# Tuning a nanobody against an acidic, partly greasy helical surface

The target is a carrier domain-containing protein from Chloroflexota, and the sequence used here may be one domain of it. The binder is a nanobody, a single antibody domain that reaches its target mainly through three loops, CDR1 to CDR3. Everything below comes from computation: a structure prediction model supplied both the complexes and the verdicts on them, and no assay has tested either.

Target sequence: MTTATAMNKTEIRGVLLEALAMIAPEADFAMLTPDANVRETLDIDSFDFLNFLIEVDRILGVETPEADYGRLNSLDEMVAYFGVRVST

Starting nanobody sequence: QVQLQESGGGLVQAGGSLRLSCAASGQTLSGKAVGWFRQAPGKEREFVALIGALENSTYYADSVQGRFTISRDNAETTVYLQMNSLKPEDTAVYYCAAGNRPVALRESEYDYWGQGTQVTVSS

Predicted structure:
């Protein structure tokens, strides 16, 4: 196993997009700007959102408590959230 | 089951370039992360680069960042590693590997491995 090192923002964004594509395979990602609301833009429900977070945890090793869900609306917010937590 | 075969290795002078290919047969690489790993004599195998299956996101070891580029063809049967500005420290057997998930950061998540191709960089 390669030891997890600090990931840059581009790498974290890539993980998030790959996980979203897995969860919402028919979604059109062309409308997903960095500040757009992800759940609204991709039309994913709370079940899909939970599965997305489970996949992100599997990849990055970061659990996301429910209290933090309101901080995870846009890709930019998610990148910032996960960026400070992946290295810890 | 997918089978992987690397090609493109060889001897090159420092500062030179090589392009490695990883060809898949049996199944396509659809849905599978693909990574390149390398092992120098007497050292543990180490991660080099990977490409995600669904969004073509790329990830590189710090030692190769900016010099190596991973890419995938549109048919999802071949993955390439373009290696530029090669250094003697890049000398190793390079392995192509594929996992069953779209992104896999741990070597243990790669279930399918090629036999390896030797890259030798002379000073």
């Amino acid at each position: 196993m390669t030891t997890a090192t600090a990931m840059n923002k581009t790498e974290i964004r890539g993980v998030l997009l790959e996980a979203l594509a897995m969860i919402a395979p028919e979604a059109d990602f062309a409308m997903l700007t960095p500040d757009a609301n992800v759940r609204e833009t991709l039309d994913i429900d709370s079940f899909d959102f939970l599965n997305f977070l489970i996949e992100v945890d599997r990849i990055l090793g970061v659990e996301t408590p429910e209290a933090d869900y309101g901080r995870l609306n846009s890709l930019d917010e998610m990148v910032a959230y996960f960026g400070v937590r992946v290295s810890t | 089951q997918v089978q992987l075969q690397e090609s493109g290795g060889g001897l090159v002078q420092a500062g030179g370039s090589l392009r490695l290919s990883c060809a898949a047969s049996g199944q396509t690489l659809s849905g599978k992360a693909v990574g390149w790993f390398r092992q120098a004599p007497g050292k543990e195998r180490e991660f080099v680069a990977l490409i995600g299956a669904l969004e073509n996101s790329t990830y590189y070891a710090d030692s190769v960042q900016g010099r190596f580029t991973i890419s995938r063809d549109n048919a999802e049967t071949t993955v390439y590693l373009q290696m530029n500005s090669l250094k003697p420290e890049d000398t190793a057997v390079y392995y192509c590997a594929a996992g069953n998930r779209p992104v896999a950061l741990r070597e243990s998540e790669y279930d399918y491995w090629g036999q390896g191709t030797q890259v030798t960089v002379s000073s």

Residues in both chains are counted straight along the sequences shown, not by an antibody numbering scheme.

The site poses a mixed chemical problem. Target residues M7, V15, A21, M22 and I59 offer greasy surface, but acidic E11, E18 and E55 are set among them, along with basic R58. A binder must cover the oily parts without burying charges that lack partners or crowding like charges together.

In the starting model, CDR2 of the nanobody ran along target E18, with several backbone hydrogen bonds to it, while its Y59 reached M7, E11 and V15. CDR3 covered the other side, around M22, E55, R58 and I59. This design was the first baseline. Each variant below was compared with the baseline of its moment and replaced it only if predicted to be better.

1. The first variant carried N56H, a change in the middle of CDR2. It was predicted to leave the stability of the complex about the same, so the baseline stayed. N56 met the target through a backbone hydrogen bond to E18, and H56 kept that bond. Since the side chain was not making the contact, swapping it probably mattered little.

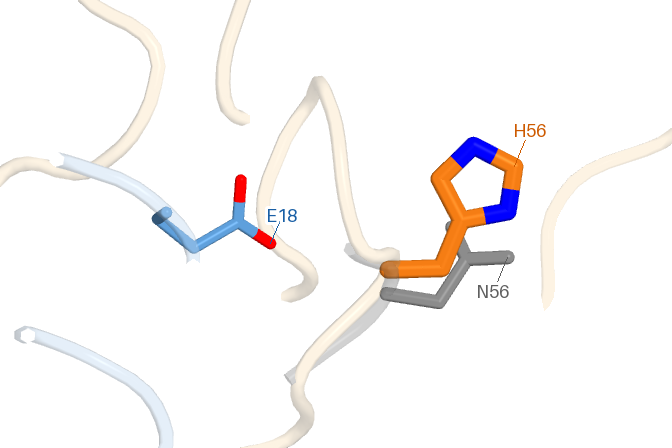
N56H in CDR2, with the old side chain in gray, the new one in orange and target residue E18 in blue. Dashes in these pictures mark polar contacts in a single prediction; the text counts only contacts that most of the models share.

2. Two neighboring CDR3 changes came next, P102Y and V103L. Together they were predicted to destabilize the complex, and the baseline was kept. There, P102 lay against target M22, and V103 against E18 and I59. The model could not place the variant reliably, so its contacts cannot be read. One possibility is that two larger side chains were hard to fit in this part of the loop, but the pair does not show which change did the harm.

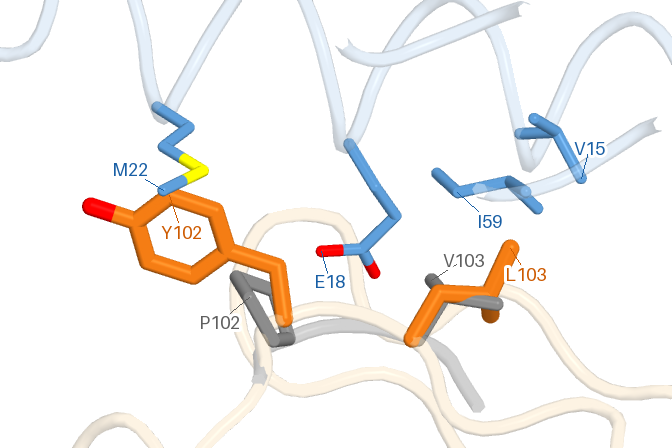
P102Y and V103L laid onto the earlier design's pose, near target residues V15, E18, M22 and I59.

3. Another CDR3 pair followed: R101H and L105F. This variant was predicted to stabilize the complex by a large margin and became the new baseline. R101 had formed a salt bridge with target E55 while sitting close to R58, a like charge. H101 gave up the salt bridge but hydrogen-bonded to R58 and rested against it. F105 kept the contact with I59, though not the one L105 had with M7, and the unchanged P102 now also touched E18 and E55. Easing the crowding of positive charge may have helped, but the two changes were not separated.

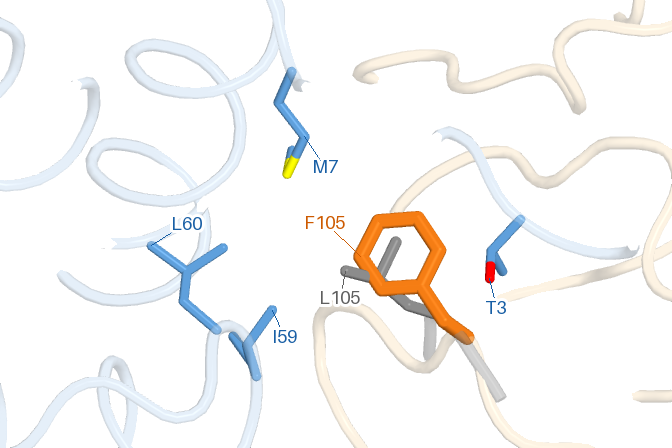
L105F in CDR3, with target residues T3, M7, I59 and L60.

4. E55V, in CDR2, was tested alone. It was predicted to stabilize the complex, and V55 was carried forward. The binder's E55 had lain against target L17, E18, A21 and F29, with a backbone hydrogen bond to E18. V55 kept that bond and the contacts with L17 and E18, but not those with A21 and F29. The likely gain was the removal of a negative charge held close to the target's own acidic E18.

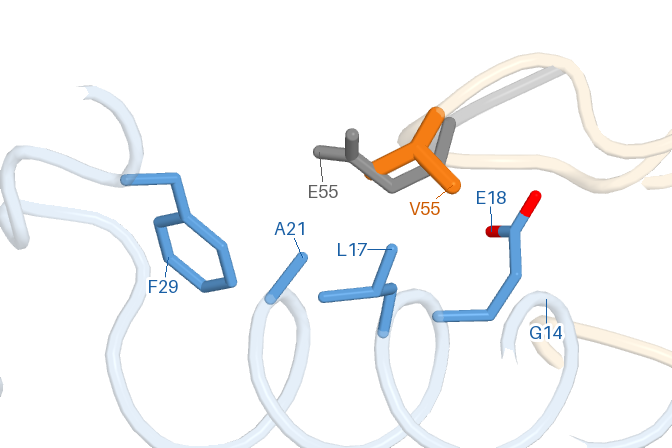
E55V in CDR2, with target residues G14, L17, E18, A21 and F29.

5. The next variant joined L54E in CDR2 to A104T in CDR3. The complex was predicted to be less stable, and the baseline stood. E54 kept L54's backbone hydrogen bond to E18 and its contacts with A21 and M22, and its side chain now also lay against E18. Across the interface, V103 lost a backbone hydrogen bond to R58, F105 lost I59, and E109 lost its salt bridge with R58. Placing an acid against E18 is a plausible cause, though T104, which made no lasting contact, cannot be ruled out.

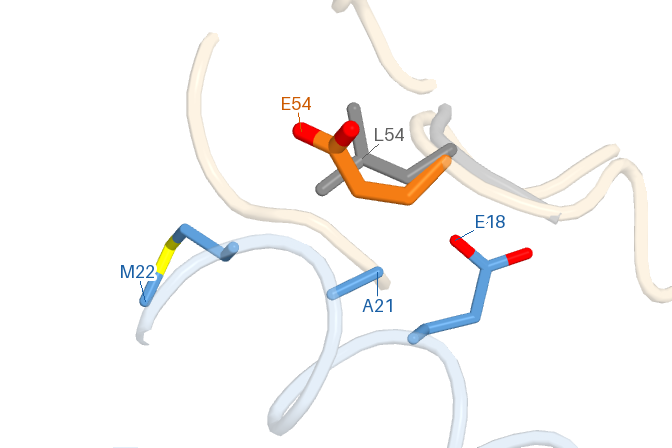
L54E in CDR2, with target residues E18, A21 and M22.

6. Position 56 was revisited with N56F, a much larger and greasier side chain. Predicted stability was essentially unchanged, so the baseline remained. As with histidine earlier, the backbone hydrogen bond to E18 survived. The neighboring S57 no longer lay against E18, without a visible penalty. The side chain at 56 again seems to have had little influence.

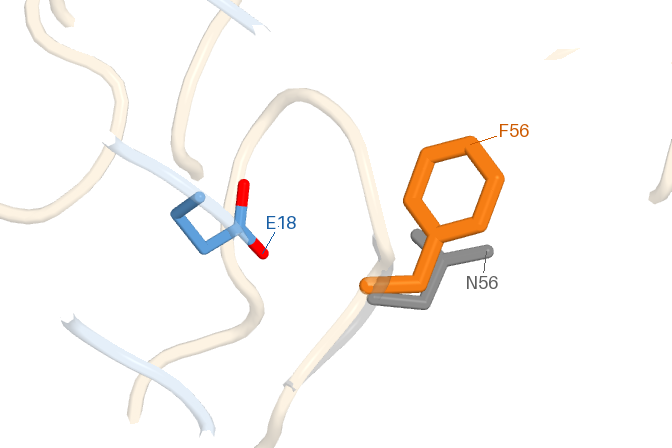
N56F in CDR2, with target residue E18.

7. Y59R in CDR2 was paired with F105V in CDR3. The prediction was a strongly destabilized complex, and neither change was kept. Y59 had rested against M7, E11 and V15, and its side chain hydrogen-bonded to the backbone of V15. R59 still reached M7 and E11 but bonded to the backbone of T5 instead. V105 made only slight contact with I59, and P102 let go of E18 and E55. Losing two aromatic side chains probably weakened the greasy contacts, but their shares are unknown.

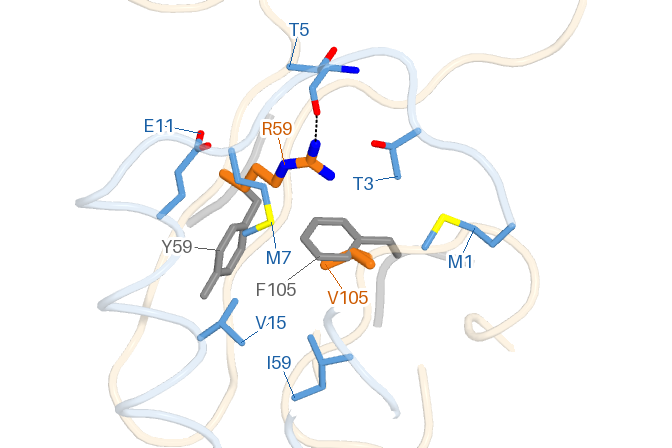
Y59R and F105V, with target residues M1, T3, T5, M7, E11, V15 and I59.

8. G52N and Y59L, both in CDR2, formed the next variant. It too was predicted to destabilize the complex greatly, leaving the baseline in place. G52 had only grazed E18, whereas Y59 was a major contact. No trustworthy placement emerged for the variant, so there are no new contacts to compare. Leucine is greasy but cannot make tyrosine's side-chain hydrogen bond, which may be part of the reason; the added asparagine may be another.

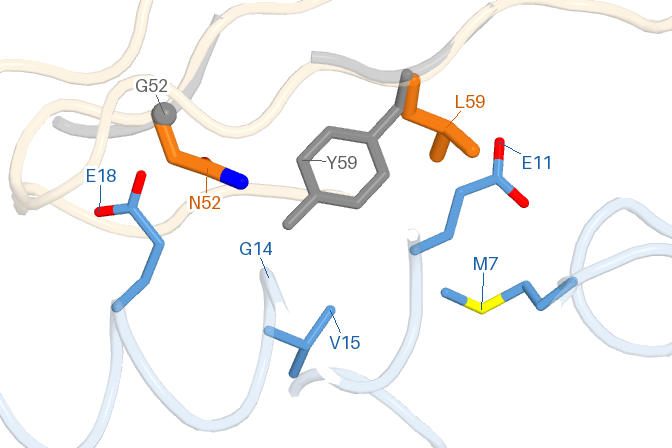
G52N and Y59L laid onto the earlier design's pose, near target residues M7, E11, G14, V15 and E18.

9. A gentler substitution, Y59F, was combined with A53L, also in CDR2. Even so, a large loss of stability was predicted, and the baseline did not change. F59 still covered M7, E11 and V15 and added G14, but without a hydroxyl it could not bond to the backbone of V15. L53 kept A53's backbone hydrogen bond to E18, and Y60 gained one to E11. Elsewhere, S57 lost its side-chain hydrogen bond to E18, and P102 its contact there. The missing hydroxyl is a reasonable suspect, not a proven one, given the bulkier L53.

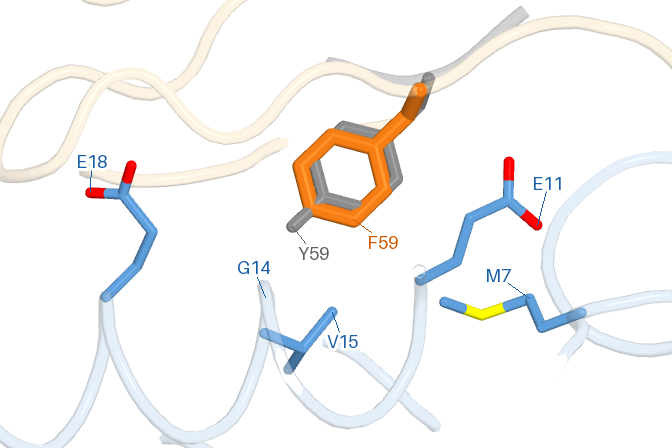
Y59F in CDR2, with target residues M7, E11, G14, V15 and E18.

10. S57D in CDR2 and P102I in CDR3 were tried together. The pair was predicted to destabilize the complex severely, and the baseline was retained. S57 had touched G14 and E18 and hydrogen-bonded to E18 through both backbone and side chain. D57 kept only G14. I102, by contrast, held P102's contacts with E18, M22 and E55 and added A19 and I59, while Y59 bonded to the backbone of G14. Repulsion between D57 and E18 fits the lost bonds, though the pairing leaves the blame unsettled.

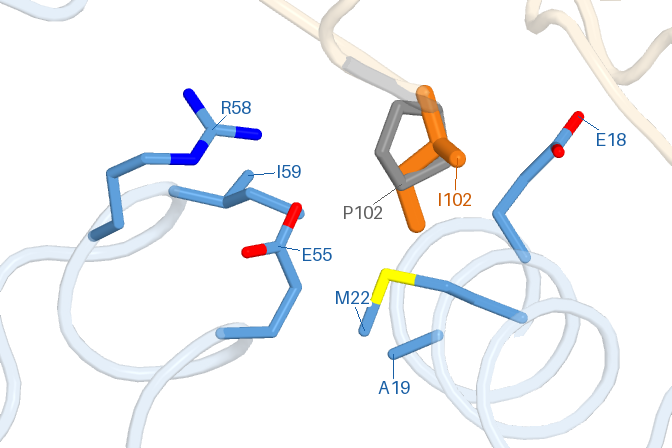
P102I in CDR3, with target residues E18, A19, M22, E55, R58 and I59.

11. S57P was joined by R106I in CDR3. Again the complex was predicted to be far less stable, and the baseline held. P57 still touched G14 and E18 but made neither of serine's hydrogen bonds to E18. I106 lost R106's side-chain hydrogen bond to the backbone of R58 and only brushed M1 and T2. Y59 gained a bond to the backbone of E11, evidently not enough to compensate. Lost hydrogen bonding on both sides is the likely theme, with no way to divide it.

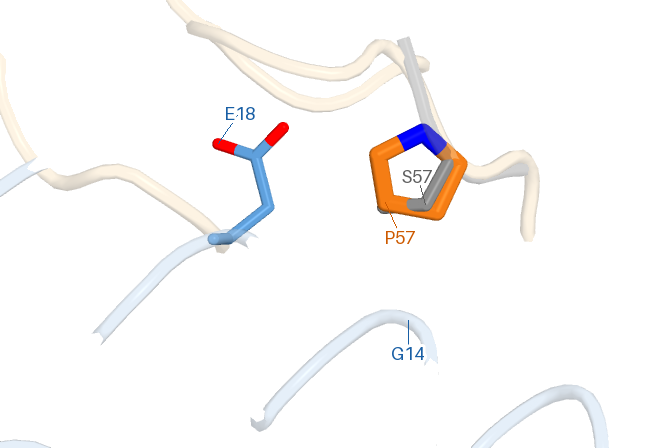
S57P in CDR2, with target residues G14 and E18.

12. R106E then tested the CDR3 position alone. It was predicted to destabilize the complex, so R106 stayed. The arginine had hydrogen-bonded to the backbone of R58 despite the nearby like charge. E106 did not make that bond, nor did it form a salt bridge with R58; it merely skimmed M1 and T2. The lost hydrogen bond is the simplest explanation.

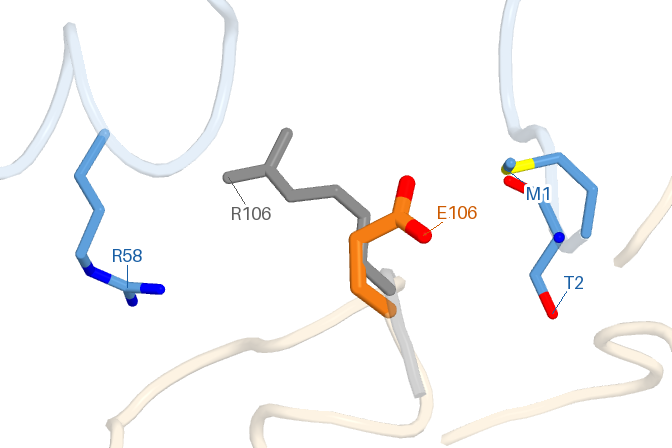
R106E in CDR3, with target residues M1, T2 and R58.

13. N100S, near the start of CDR3, was another single change. The predicted stability was about the same, and the baseline was not replaced. Neither N100 nor S100 made lasting contact with the target. Exchanging one small polar side chain for another away from the interface would be expected to do little.

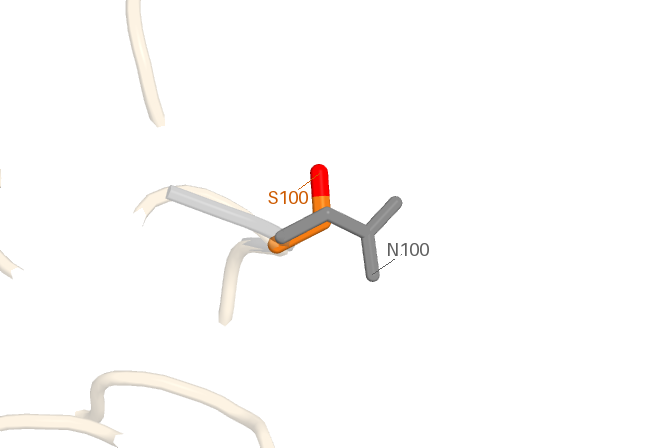
N100S in CDR3, where no target residue lies close enough to be drawn.

14. P102N tested position 102 by itself. The complex was predicted to be less stable, and P102 was kept. P102 had lain against E18, M22 and E55. N102 held on to E18 and gained hydrogen bonds to the backbone of E18 and to R58, but lost M22 and E55. Y59 and Y60 also picked up hydrogen bonds, while R106 lost its own to the backbone of R58. The new polar bonds apparently did not repay the lost greasy contact with M22.

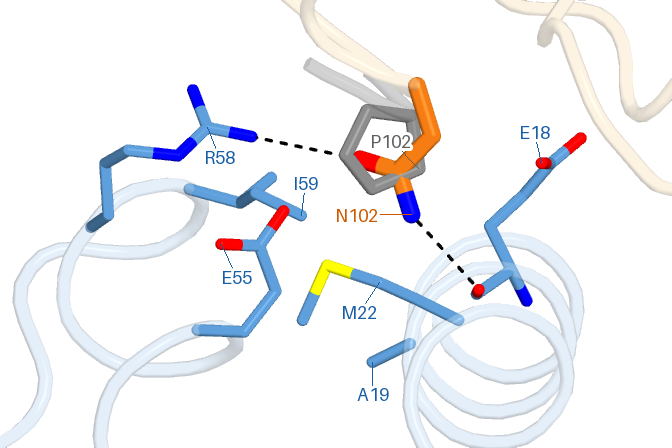
P102N in CDR3, with target residues E18, A19, M22, E55, R58 and I59.

15. E109Q, late in CDR3, removed a charge while barely altering size. On its own it was predicted to destabilize the complex greatly, and E109 stayed. E109 had formed a salt bridge with target R58, whereas neutral Q109 made only faint contact with it. F105 lost I59, and R106 lost its hydrogen bond to the backbone of R58. The negative charge that pairs with R58 was probably what mattered.

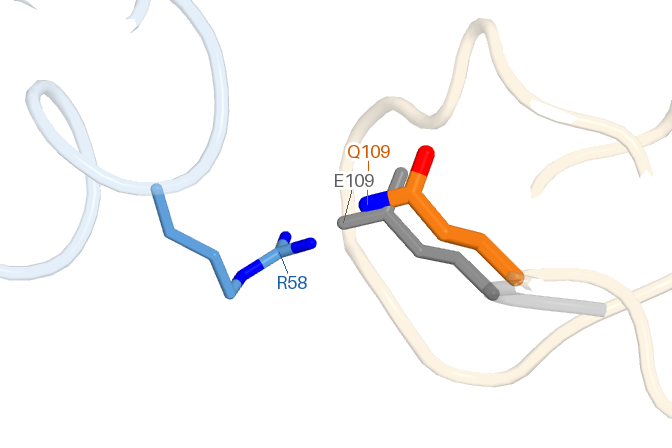
E109Q in CDR3, with target residue R58.

16. S30K in CDR1 was combined with L54F in CDR2. This variant was predicted to stabilize the complex, and both changes entered the baseline. Neither S30 nor K30 made lasting contact. F54 kept L54's backbone hydrogen bond to E18 and its contacts with A21 and M22. The contacts therefore do not explain the gain. A larger aromatic surface beside A21 and M22 could contribute, but the lysine may matter too.

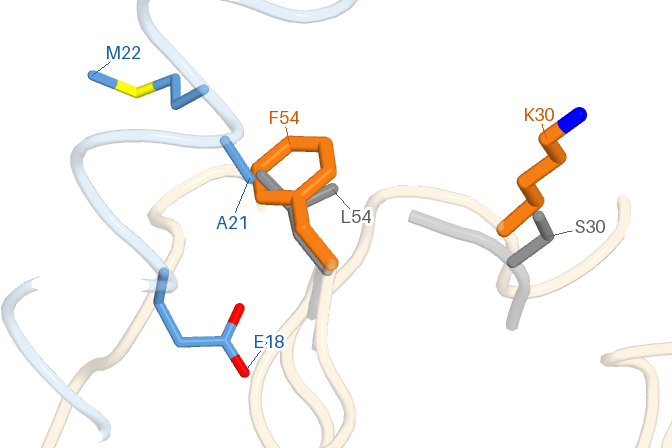
L54F and S30K, with target residues E18, A21 and M22.

17. Two CDR3 positions changed earlier were changed again, as H101E and F105L. Together they were predicted to make the complex less stable, and the baseline kept H101 and F105. E101 exchanged histidine's hydrogen bond to R58 for a salt bridge with it, but now sat near the target's acidic E55. L105 still touched I59, with less bulk and no aromatic ring. Repulsion from E55 may have offset the new salt bridge, though F105L could also have contributed.

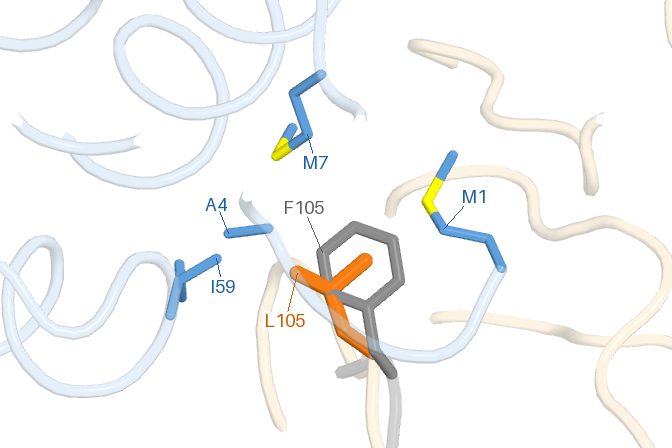
F105L in CDR3, with target residues M1, A4, M7 and I59.

18. V55T in CDR2 came with H101N in CDR3. A large destabilization was predicted, and the baseline was unchanged. T55 kept valine's contacts and added a side-chain hydrogen bond to E18; N101 kept the hydrogen bond to R58 but no longer rested against it. The binder also settled differently on the target: N56 and S57 lost backbone hydrogen bonds to E18 and S57 left G14, while P102 gained I59 and F105 gained E11. The broken CDR2 bonds fit the result, but neither change can be singled out.

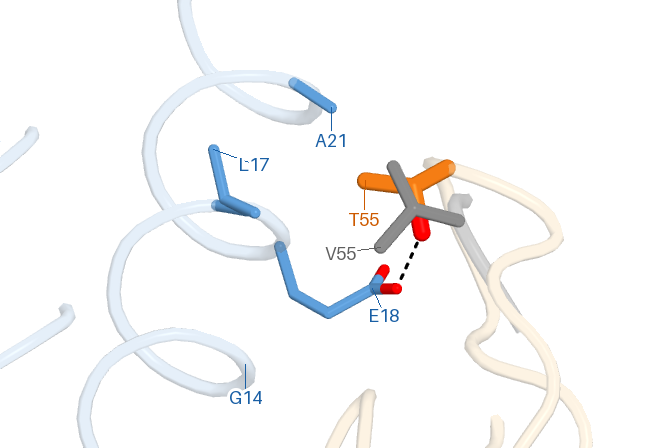
V55T in CDR2, with target residues G14, L17, E18 and A21.

19. The last variant paired N56D with Y59H in CDR2. It was predicted to destabilize the complex by a wide margin, so the baseline stood. D56 lost the backbone hydrogen bond to E18 that both H56 and F56 had kept, and H59 abandoned tyrosine's contacts for A21 as the whole binder moved. An acid facing E18 may have been repelled, but losing Y59 is at least as plausible a cause.

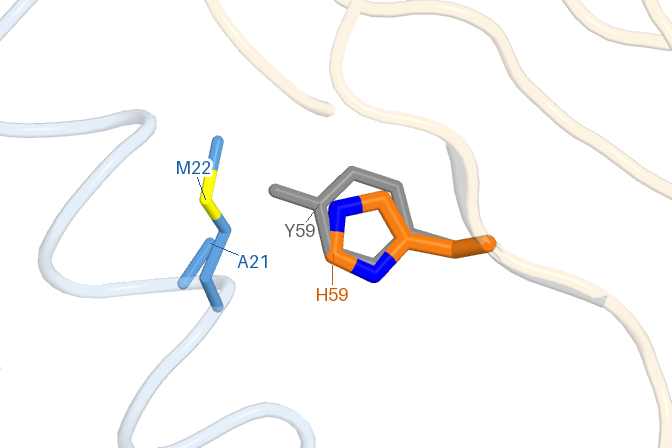
Y59H in CDR2, with the old binder laid onto the new pose, near target residues A21 and M22.

The best design overall was therefore the baseline set by the sixteenth variant. It carries S30K, L54F, E55V, R101H and L105F, and is predicted to form a far more stable complex than the starting nanobody.

Final nanobody sequence: QVQLQESGGGLVQAGGSLRLSCAASGQTLKGKAVGWFRQAPGKEREFVALIGAFVNSTYYADSVQGRFTISRDNAETTVYLQMNSLKPEDTAVYYCAAGNHPVAFRESEYDYWGQGTQVTVSS

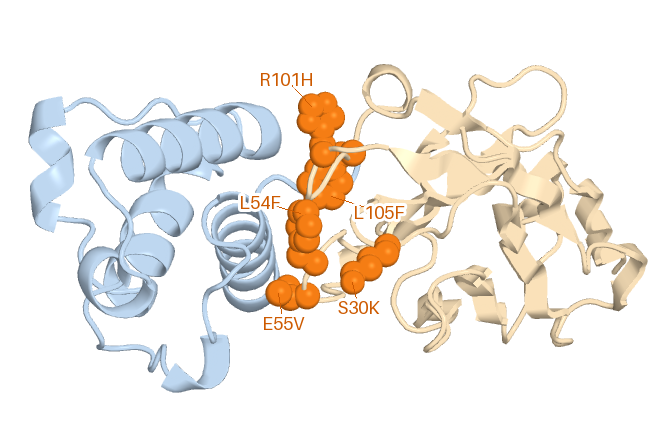
The whole final complex, with the target in pale blue, the binder in pale orange and the side chains that differ from the start as orange spheres.

What does this target want from a binder? Around target E18, the predictions favor a CDR2 strand whose backbone hydrogen bonds stay intact, with few acids nearby. Replacing the binder's own E55 with valine helped by itself. Acids at 54, 56 and 57 all appeared in weakened variants, though always with a second change. Serine at 57 looks well suited, since aspartate and proline both lost its hydrogen bonds, again in pairs. Position 56 tolerated histidine and phenylalanine.

Position 59 appears to want tyrosine, which combines an aromatic face with a side-chain hydrogen bond. Arginine, leucine, phenylalanine and histidine all came with large predicted losses, each alongside another change. At 54, a greasy side chain is favored, and phenylalanine was in the best design, its share unseparated from that of K30.

Around target R58, the clearest need is a negative charge at 109, where even glutamine was costly. Arginine at 106 is favored over glutamate for its bond to the R58 backbone. Histidine at 101 and phenylalanine at 105 did well as a pair, and variants altering either one fared worse, always with a partner change. Proline suits 102, where asparagine alone weakened the predicted complex.

The broader lesson is to match charges one by one. An acid suited R58 at position 109, yet the predictions advise against acids beside E18, and new hydrogen bonds did not reliably make up for lost greasy contacts.